# A helical minibinder against a YdhG-like protein

The starting design was a helical minibinder that lay across a YdhG-like domain-containing protein from Caulobacteraceae. All structures and effects described here came from computation, not from experiment.

Target: MAAEPKTRPTDASVDDFLDASPPARQADARAVRDLLSEIAGAPAVMWGPSIVGFGSYSTGGAKPMDWPLLGFSPRKTELVLYFASDFPEREALLERLGKHRSAVSCVYIKRLADIDLAVLRRLAEGSAAWTRAGHTTC

Starting design: DLKDYALNYAEGMLEGKPAAVMQLETFLDETEDKEEIKKALKYIKEYILEYYKKNKRKRKIIEKRLDETIAAVDEEEPSEIFKKLYRAINAIQ

Backbone model:
Amino acid sequence: MAAEPKTRPTDASVDDFLDASPPARQADARAVRDLLSEIAGAPAVMWGPSIVGFGSYSTGGAKPMDWPLLGFSPRKTELVLYFASDFPEREALLERLGKHRSAVSCVYIKRLADIDLAVLRRLAEGSAAWTRAGHTTC
Amino acid sequence: DLKDYALNYAEGMLEGKPAAVMQLETFLDETEDKEEIKKALKYIKEYILEYYKKNKRKRKIIEKRLDETIAAVDEEEPSEIFKKLYRAINAIQ
Repeated sequence: MAAEPKTRPTDASVDDFLDASPPARQADARAVRDLLSEIAGAPAVMWGPSIVGFGSYSTGGAKPMDWPLLGFSPRKTELVLYFASDFPEREALLERLGKHRSAVSCVYIKRLADIDLAVLRRLAEGSAAWTRAGHTTC
Repeated sequence: DLKDYALNYAEGMLEGKPAAVMQLETFLDETEDKEEIKKALKYIKEYILEYYKKNKRKRKIIEKRLDETIAAVDEEEPSEIFKKLYRAINAIQ
């Protein structure tokens, strides 16, 4: 038990978590929740204290772990979304997304009004499809 | 477990079979304690330096880049730290 990763499915209420998140992000967070749930075909589940995850897969590599197929986290000043870093269309879609900041896999958005939601949908769909096709390490 | 994420990532990157990429980045991004971030980077540094112990040129180059990445932890966002790490390892491949 004590050796399990911090990021794991819990019984915590997603609604309670979102209600406690920064007010400026609550409406956008609920829209992202609904979008990612639709794409994953799975309900929102809290993964650890701050990640809202959808679906699950087992990561590849030497030490497999459970991970949400799609996920996001409402932060103090931004929403963080997690997309596989290696799916082919990722960079082209990010260039069309609108105002964002990106890292290797993390994508940070201040407001959904700053981005093209259709492009965000395509990012999530591409990431989920890539992972479902067996690309589970990035 | 921090050490396991770090070592799984380092091993995968060096073998050309990346693993735990999203997981390590997500952990670093969620971690508020900058000392835990530095600890993760030090595990990675120790692993990589041992991997290149017989290649002095690559060892020297990567040690410098990893030390710069660790030094940046106090000043830069975790997402930028992970990008530096990712780029540093890829550059010596």

Binder helix 2 made most of the contacts, running from the target's C-terminal tail past W67 and Y82 to the loop around V104. Helix 5 met that same loop, while helix 1 touched target K63 and M65.

## Around the main contact helix

The first variant replaced G with N at position 12, a helix 1 site without steady target contact. Predicted affinity fell sharply, and no reliable pose emerged. The binder may have lacked room for a side chain there.

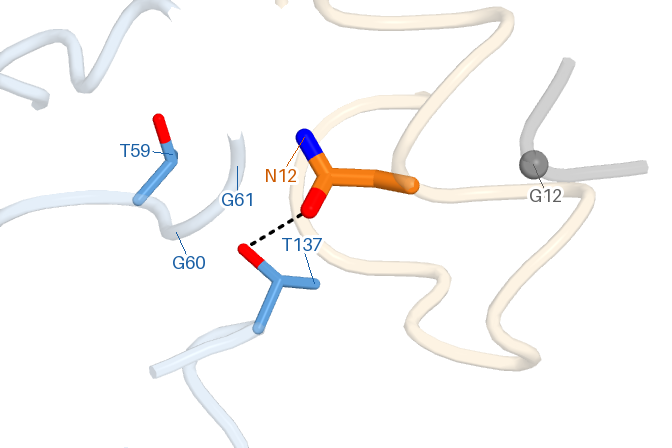
G to N at position 12 near target T59, G60, G61 and T137, with the old side chain gray, the new one orange and target residues blue. In every panel, a dashed line is a polar contact in that particular model; some don't hold up in repeat predictions, and the text doesn't count them.

Next came F to L at position 82, where the helix 5 ring rested on target V104. This was computed to be highly unfavorable, leaving the binding mode uncertain. Leucine probably could not fill the ring's space.

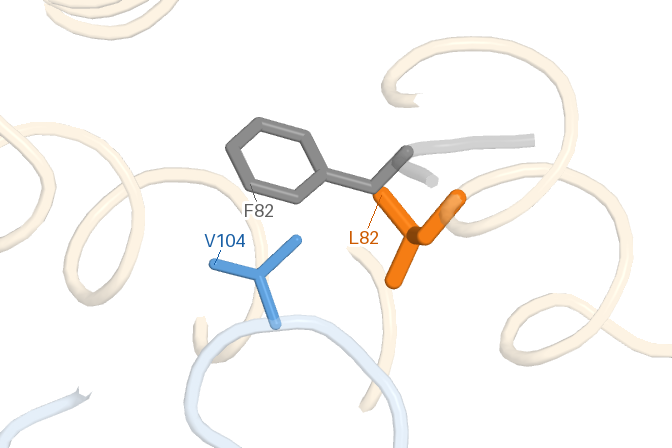
F to L at position 82, beside target V104.

L to I at position 28 altered a helix 2 residue with no lasting target contact. The modelled interface deteriorated. Isoleucine made no steady contact either, but binder V21 left the target's tail for V104, perhaps because the branched side chain disturbed the helix.

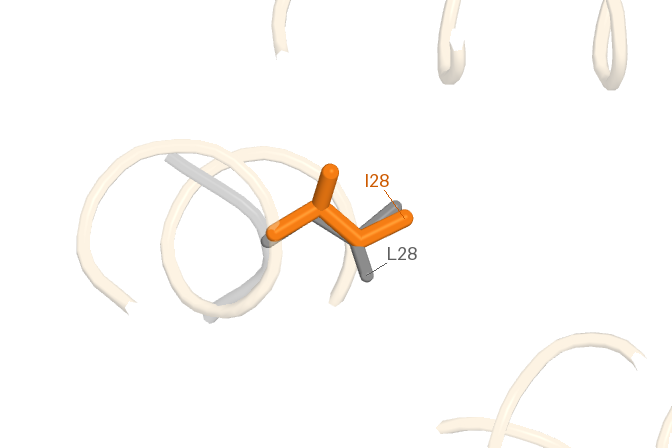
L to I at position 28, with no target residue near enough to draw.

## Helix 2 along the target's surface

E to Y at position 25 removed a glutamate that hydrogen-bonded to the backbone of target V104, S105 and C106, and to the S105 side chain. Predicted affinity dropped steeply. Tyrosine merely leaned on V104, and the binder shifted, losing its bonds to target T137. A ring presumably could not replace a carboxylate cradled by backbone groups.

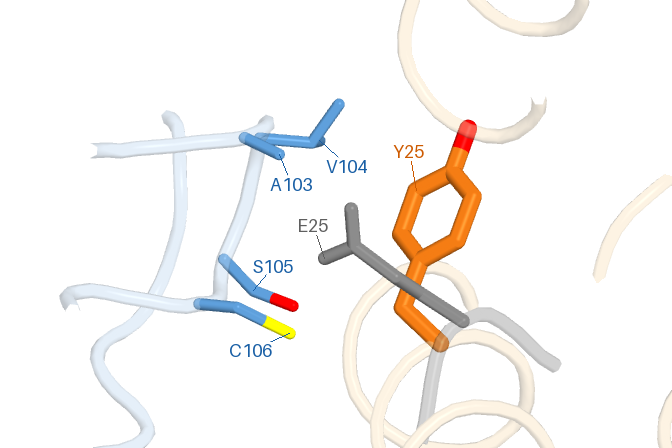
E to Y at position 25, with target A103, V104, S105 and C106.

With D to N at position 29, the residue replaced had paired with target R75 and hydrogen-bonded to Y108. The change was computed to be unfavorable. Asparagine kept the hydrogen bond but lost the salt bridge, suggesting that the charge mattered.

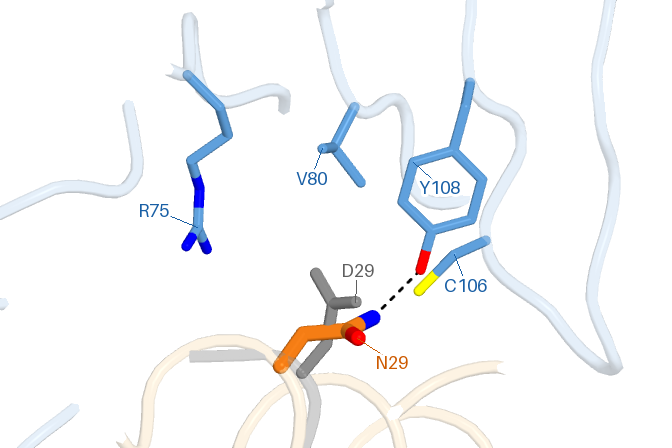
D to N at position 29, near target R75 and Y108.

One variant combined P to S at position 18, M to T at 22 and T to A at 26. The proline's backbone had bonded to target T137, while the other two lay against target W67 and Y82, the methionine also reaching F83, S105 and C138. The modelled interface deteriorated badly. In a shifted pose, binder S18 bonded to target D86, A26 kept its partners, and T22 touched only W67 and S105. Lost packing may have contributed, but no replacement was isolated.

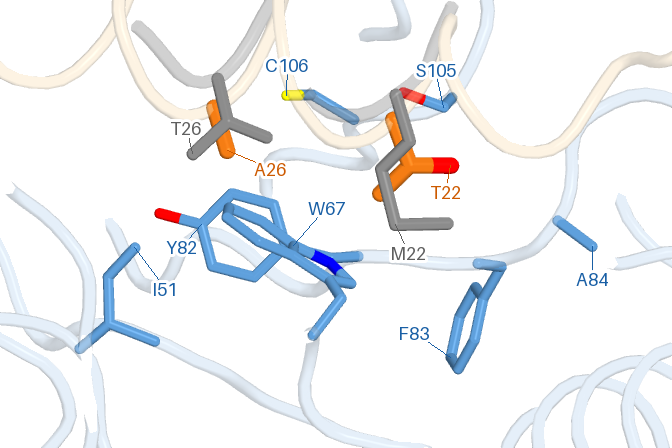
M to T at 22 and T to A at 26, near target W67, Y82 and F83.

Another joined N to S at position 8, which had grazed target A62 and K63, with M to F at 22 and T to I at 26, both over target W67 and Y82. Predicted affinity fell a long way. Binder S8 lost contact, F22 met only W67 and S105, and I26 met I51 and Y82. The pose moved, possibly because the new shapes fitted poorly together.

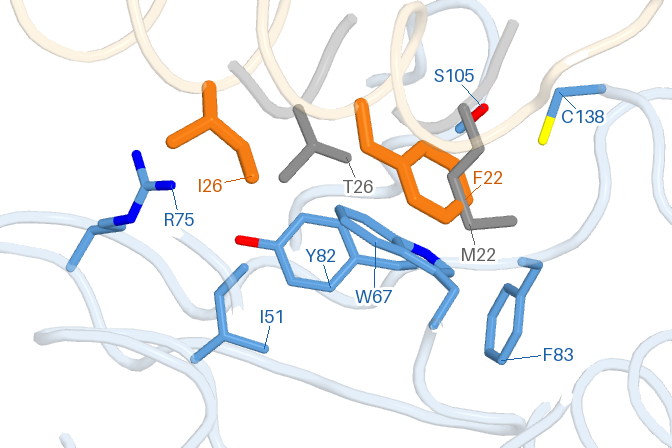
M to F at 22 and T to I at 26, near target I51, W67 and Y82.

E to D at position 25 shortened the acid bonded to target V104 through C106. It was computed to be very unfavorable, with no dependable pose. Together with the tyrosine variant, this suggested that the loop needed both glutamate's carboxylate and its reach.

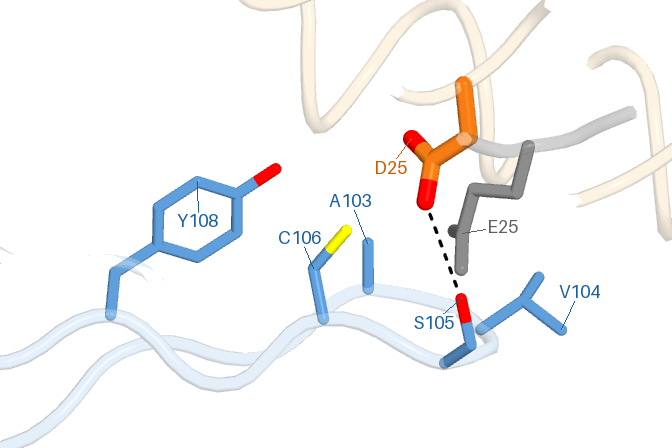
E to D at position 25, beside target V104, S105 and C106.

E to V at position 30 replaced a residue that hydrogen-bonded to target S50 and lay against I51. The modelled interface improved, making this the best design so far. Valine kept only I51, a nonpolar neighbor that likely suited it better than a charge. Elsewhere, the backbone bonds to target T137 disappeared, while binder Y5, P18 and A19 gained packing on target W67, D86 and T136, respectively.

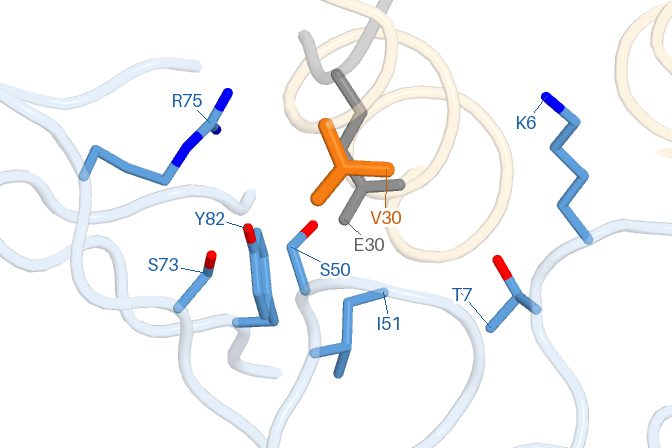
E to V at position 30, near target S50 and I51.

## Helices 2 and 5 and their neighbors

On that V30 design came K to R at position 83, where lysine bonded to the backbone of target S102 and touched A103. Predicted affinity was essentially unchanged, so lysine stayed. Arginine kept those contacts and added a bond to the S102 side chain; apparently either long, basic residue served.

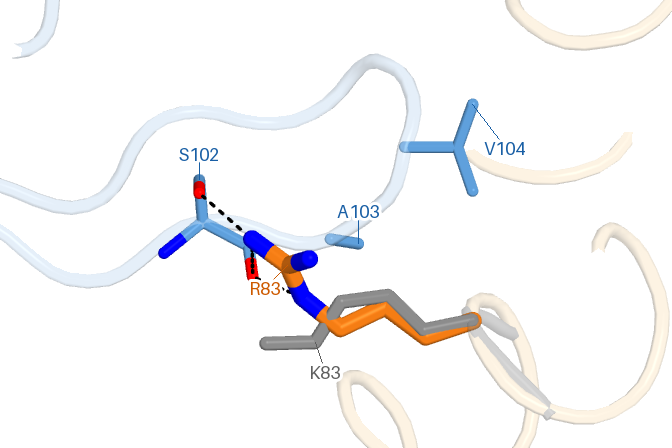
K to R at position 83, with target S102, A103 and V104.

M to R at position 22 changed a side chain now nestled against target Y82, F83 and A84. Predicted affinity rose, and arginine joined valine in the best design so far. It packed against target Y57, F83 and A84 and hydrogen-bonded to Y57, T131 and the L69 backbone. Its long stem probably supplied packing while its tip reached polar partners that methionine could not use.

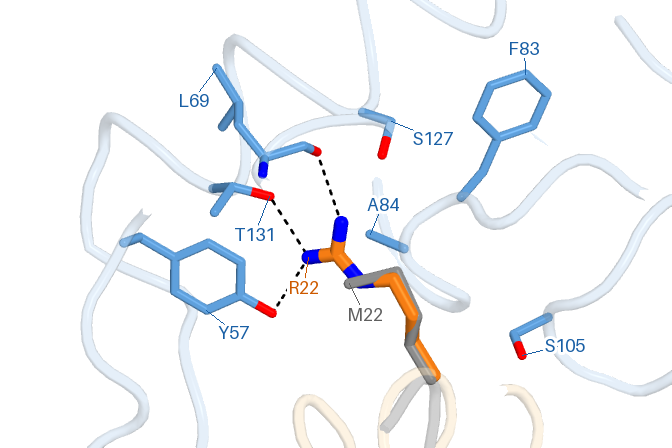
M to R at position 22, among target Y57, L69, F83 and T131.

The next variant made Y to E at position 5, R to K at 22 and D to K at 29. The tyrosine had covered target M65 and W67, the arginine had held its new network, and the aspartate had engaged target R75, V80 and Y82. The combination was computed to be strongly unfavorable, and its placement was unreliable. A positive charge facing R75 was one plausible cause among several.

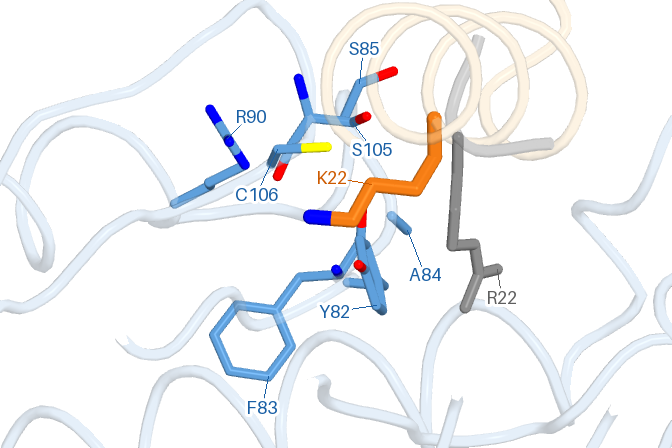
R to K at position 22, laid onto the earlier pose, near target Y82, F83 and A84.

G to A at position 12, A to T at 20 and F to L at 82 came together. The first two residues had brushed target C138 and T137, and the ring had rested on A103. The modelled interface deteriorated severely, with no trustworthy pose. The leucine had already been very costly alone, so the other replacements could not be judged.

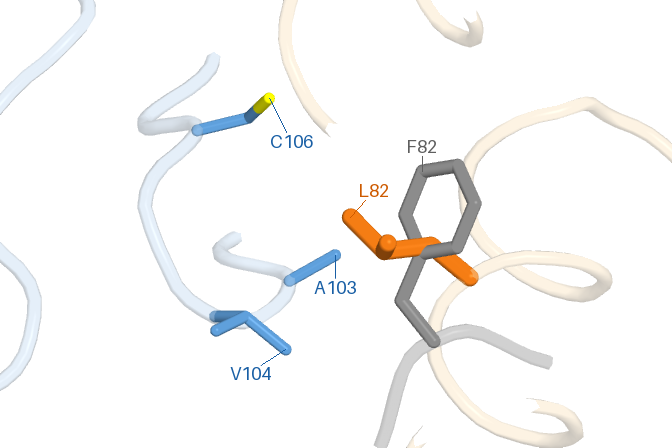
F to L at position 82, near target A103, V104 and C106.

K to I at position 83 removed the lysine bonded to target S102. Predicted affinity fell markedly. Isoleucine settled against target R101 and Y108, and binder E32 lost contact with target R75. Unlike lysine or arginine, this side chain could not donate a hydrogen bond, which may explain the difference.

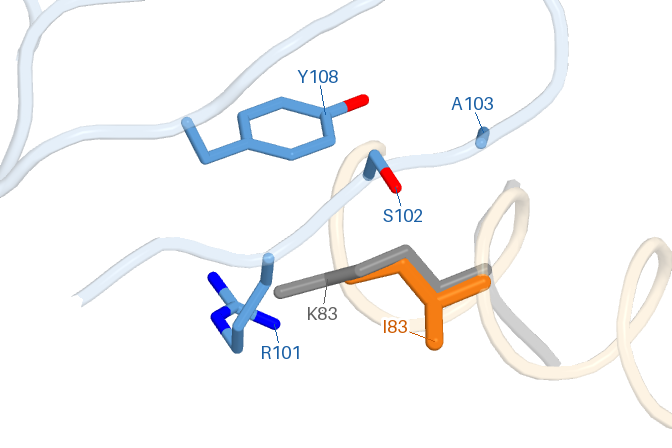
K to I at position 83, with the old binder laid onto the new pose, near target R101, S102 and Y108.

V to Y at position 21, T to M at 26 and F to W at 82 enlarged residues that had touched, respectively, target S85 and V104, W67 and Y82, and A103. This was computed to be deeply unfavorable, and no credible pose formed. Crowding seemed likely, though its source was unresolved.

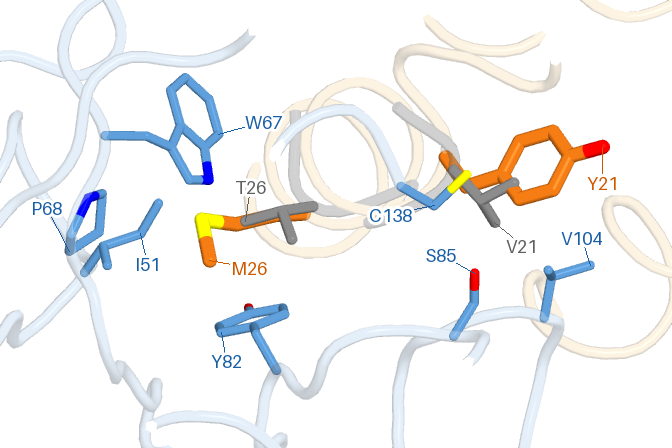
T to M at 26 and V to Y at 21, near target W67, Y82, S85 and V104.

P to S at position 18 now came alone, replacing a proline that lay against target D86. The modelled interface deteriorated greatly. Serine only skimmed target T137, and the salt bridge from binder E32 to target R75 vanished. Proline's rigidity may have steadied the start of helix 2.

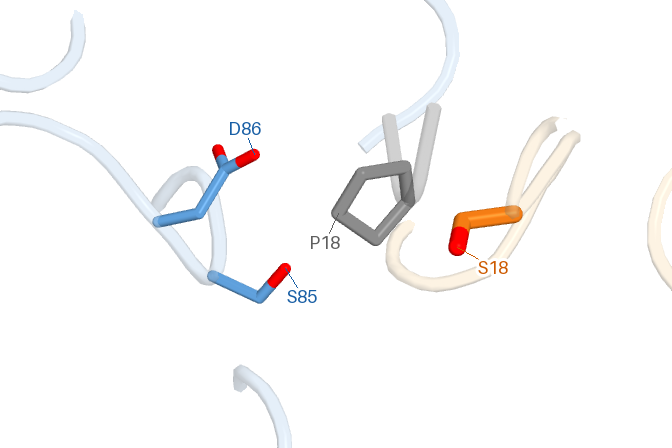
P to S at position 18, beside target S85 and D86.

R to T at position 22 exchanged the residue bonded to target Y57, T131 and L69. Predicted affinity plunged. Threonine bonded only to the target F83 backbone, presumably being too short to reach the rest.

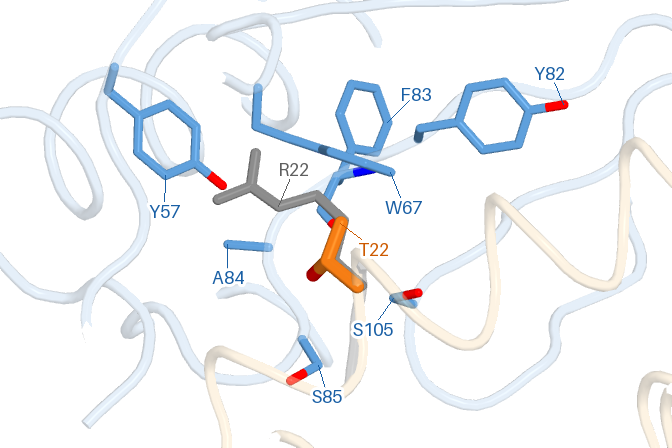
R to T at position 22, near target Y57, Y82 and F83.

## The binder's loops

D to G at position 1, K to R at 17 and E to K at 77 changed loop residues, of which only the lysine had touched the target, lightly, at C138. The modelled interface improved, and all were retained. Binder R17 packed on C138 and bonded to its backbone, G1 grazed target E4, and K77 sat near the like-charged target R101. The arginine offered the readiest explanation, but it was never tested alone.

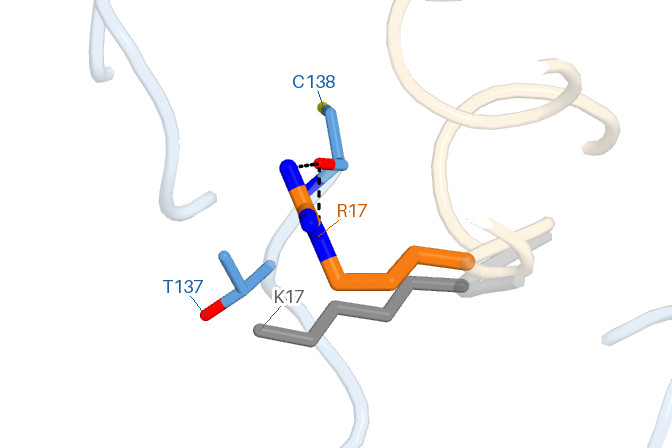
K to R at position 17, beside target T137 and C138.

## The whole interface

That variant was the best overall, with a confidently modelled interface computed to be far more favorable than the starting one. It carried G1, R17, R22, V30 and K77.

Final design: GLKDYALNYAEGMLEGRPAAVRQLETFLDVTEDKEEIKKALKYIKEYILEYYKKNKRKRKIIEKRLDETIAAVDEEKPSEIFKKLYRAINAIQ

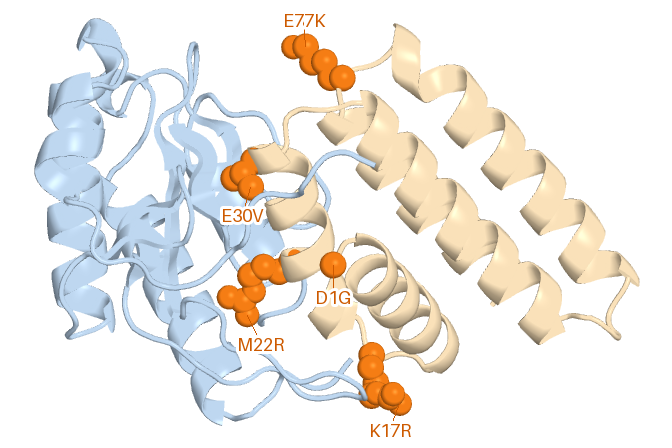
The final complex, with the target pale blue, the binder pale orange and the changed side chains as orange spheres.

The predictions favored a binder anchored through helix 2: arginine at 22 reaching target Y57, L69 and T131, glutamate at 25 gripping the target's V104 to C106 backbone, aspartate at 29 facing target R75, and nonpolar valine at 30 against target I51. Helix 5 did best with phenylalanine at 82 and a long, basic residue at 83, both against the target's S102 to V104 loop. The models also preferred glycine at 12, proline at 18 and leucine at 28, with more tentative support for arginine at 17. They argued against shortening the side chains at 22 or 25, removing the charge at 29 or 83, and enlarging several packed residues at once.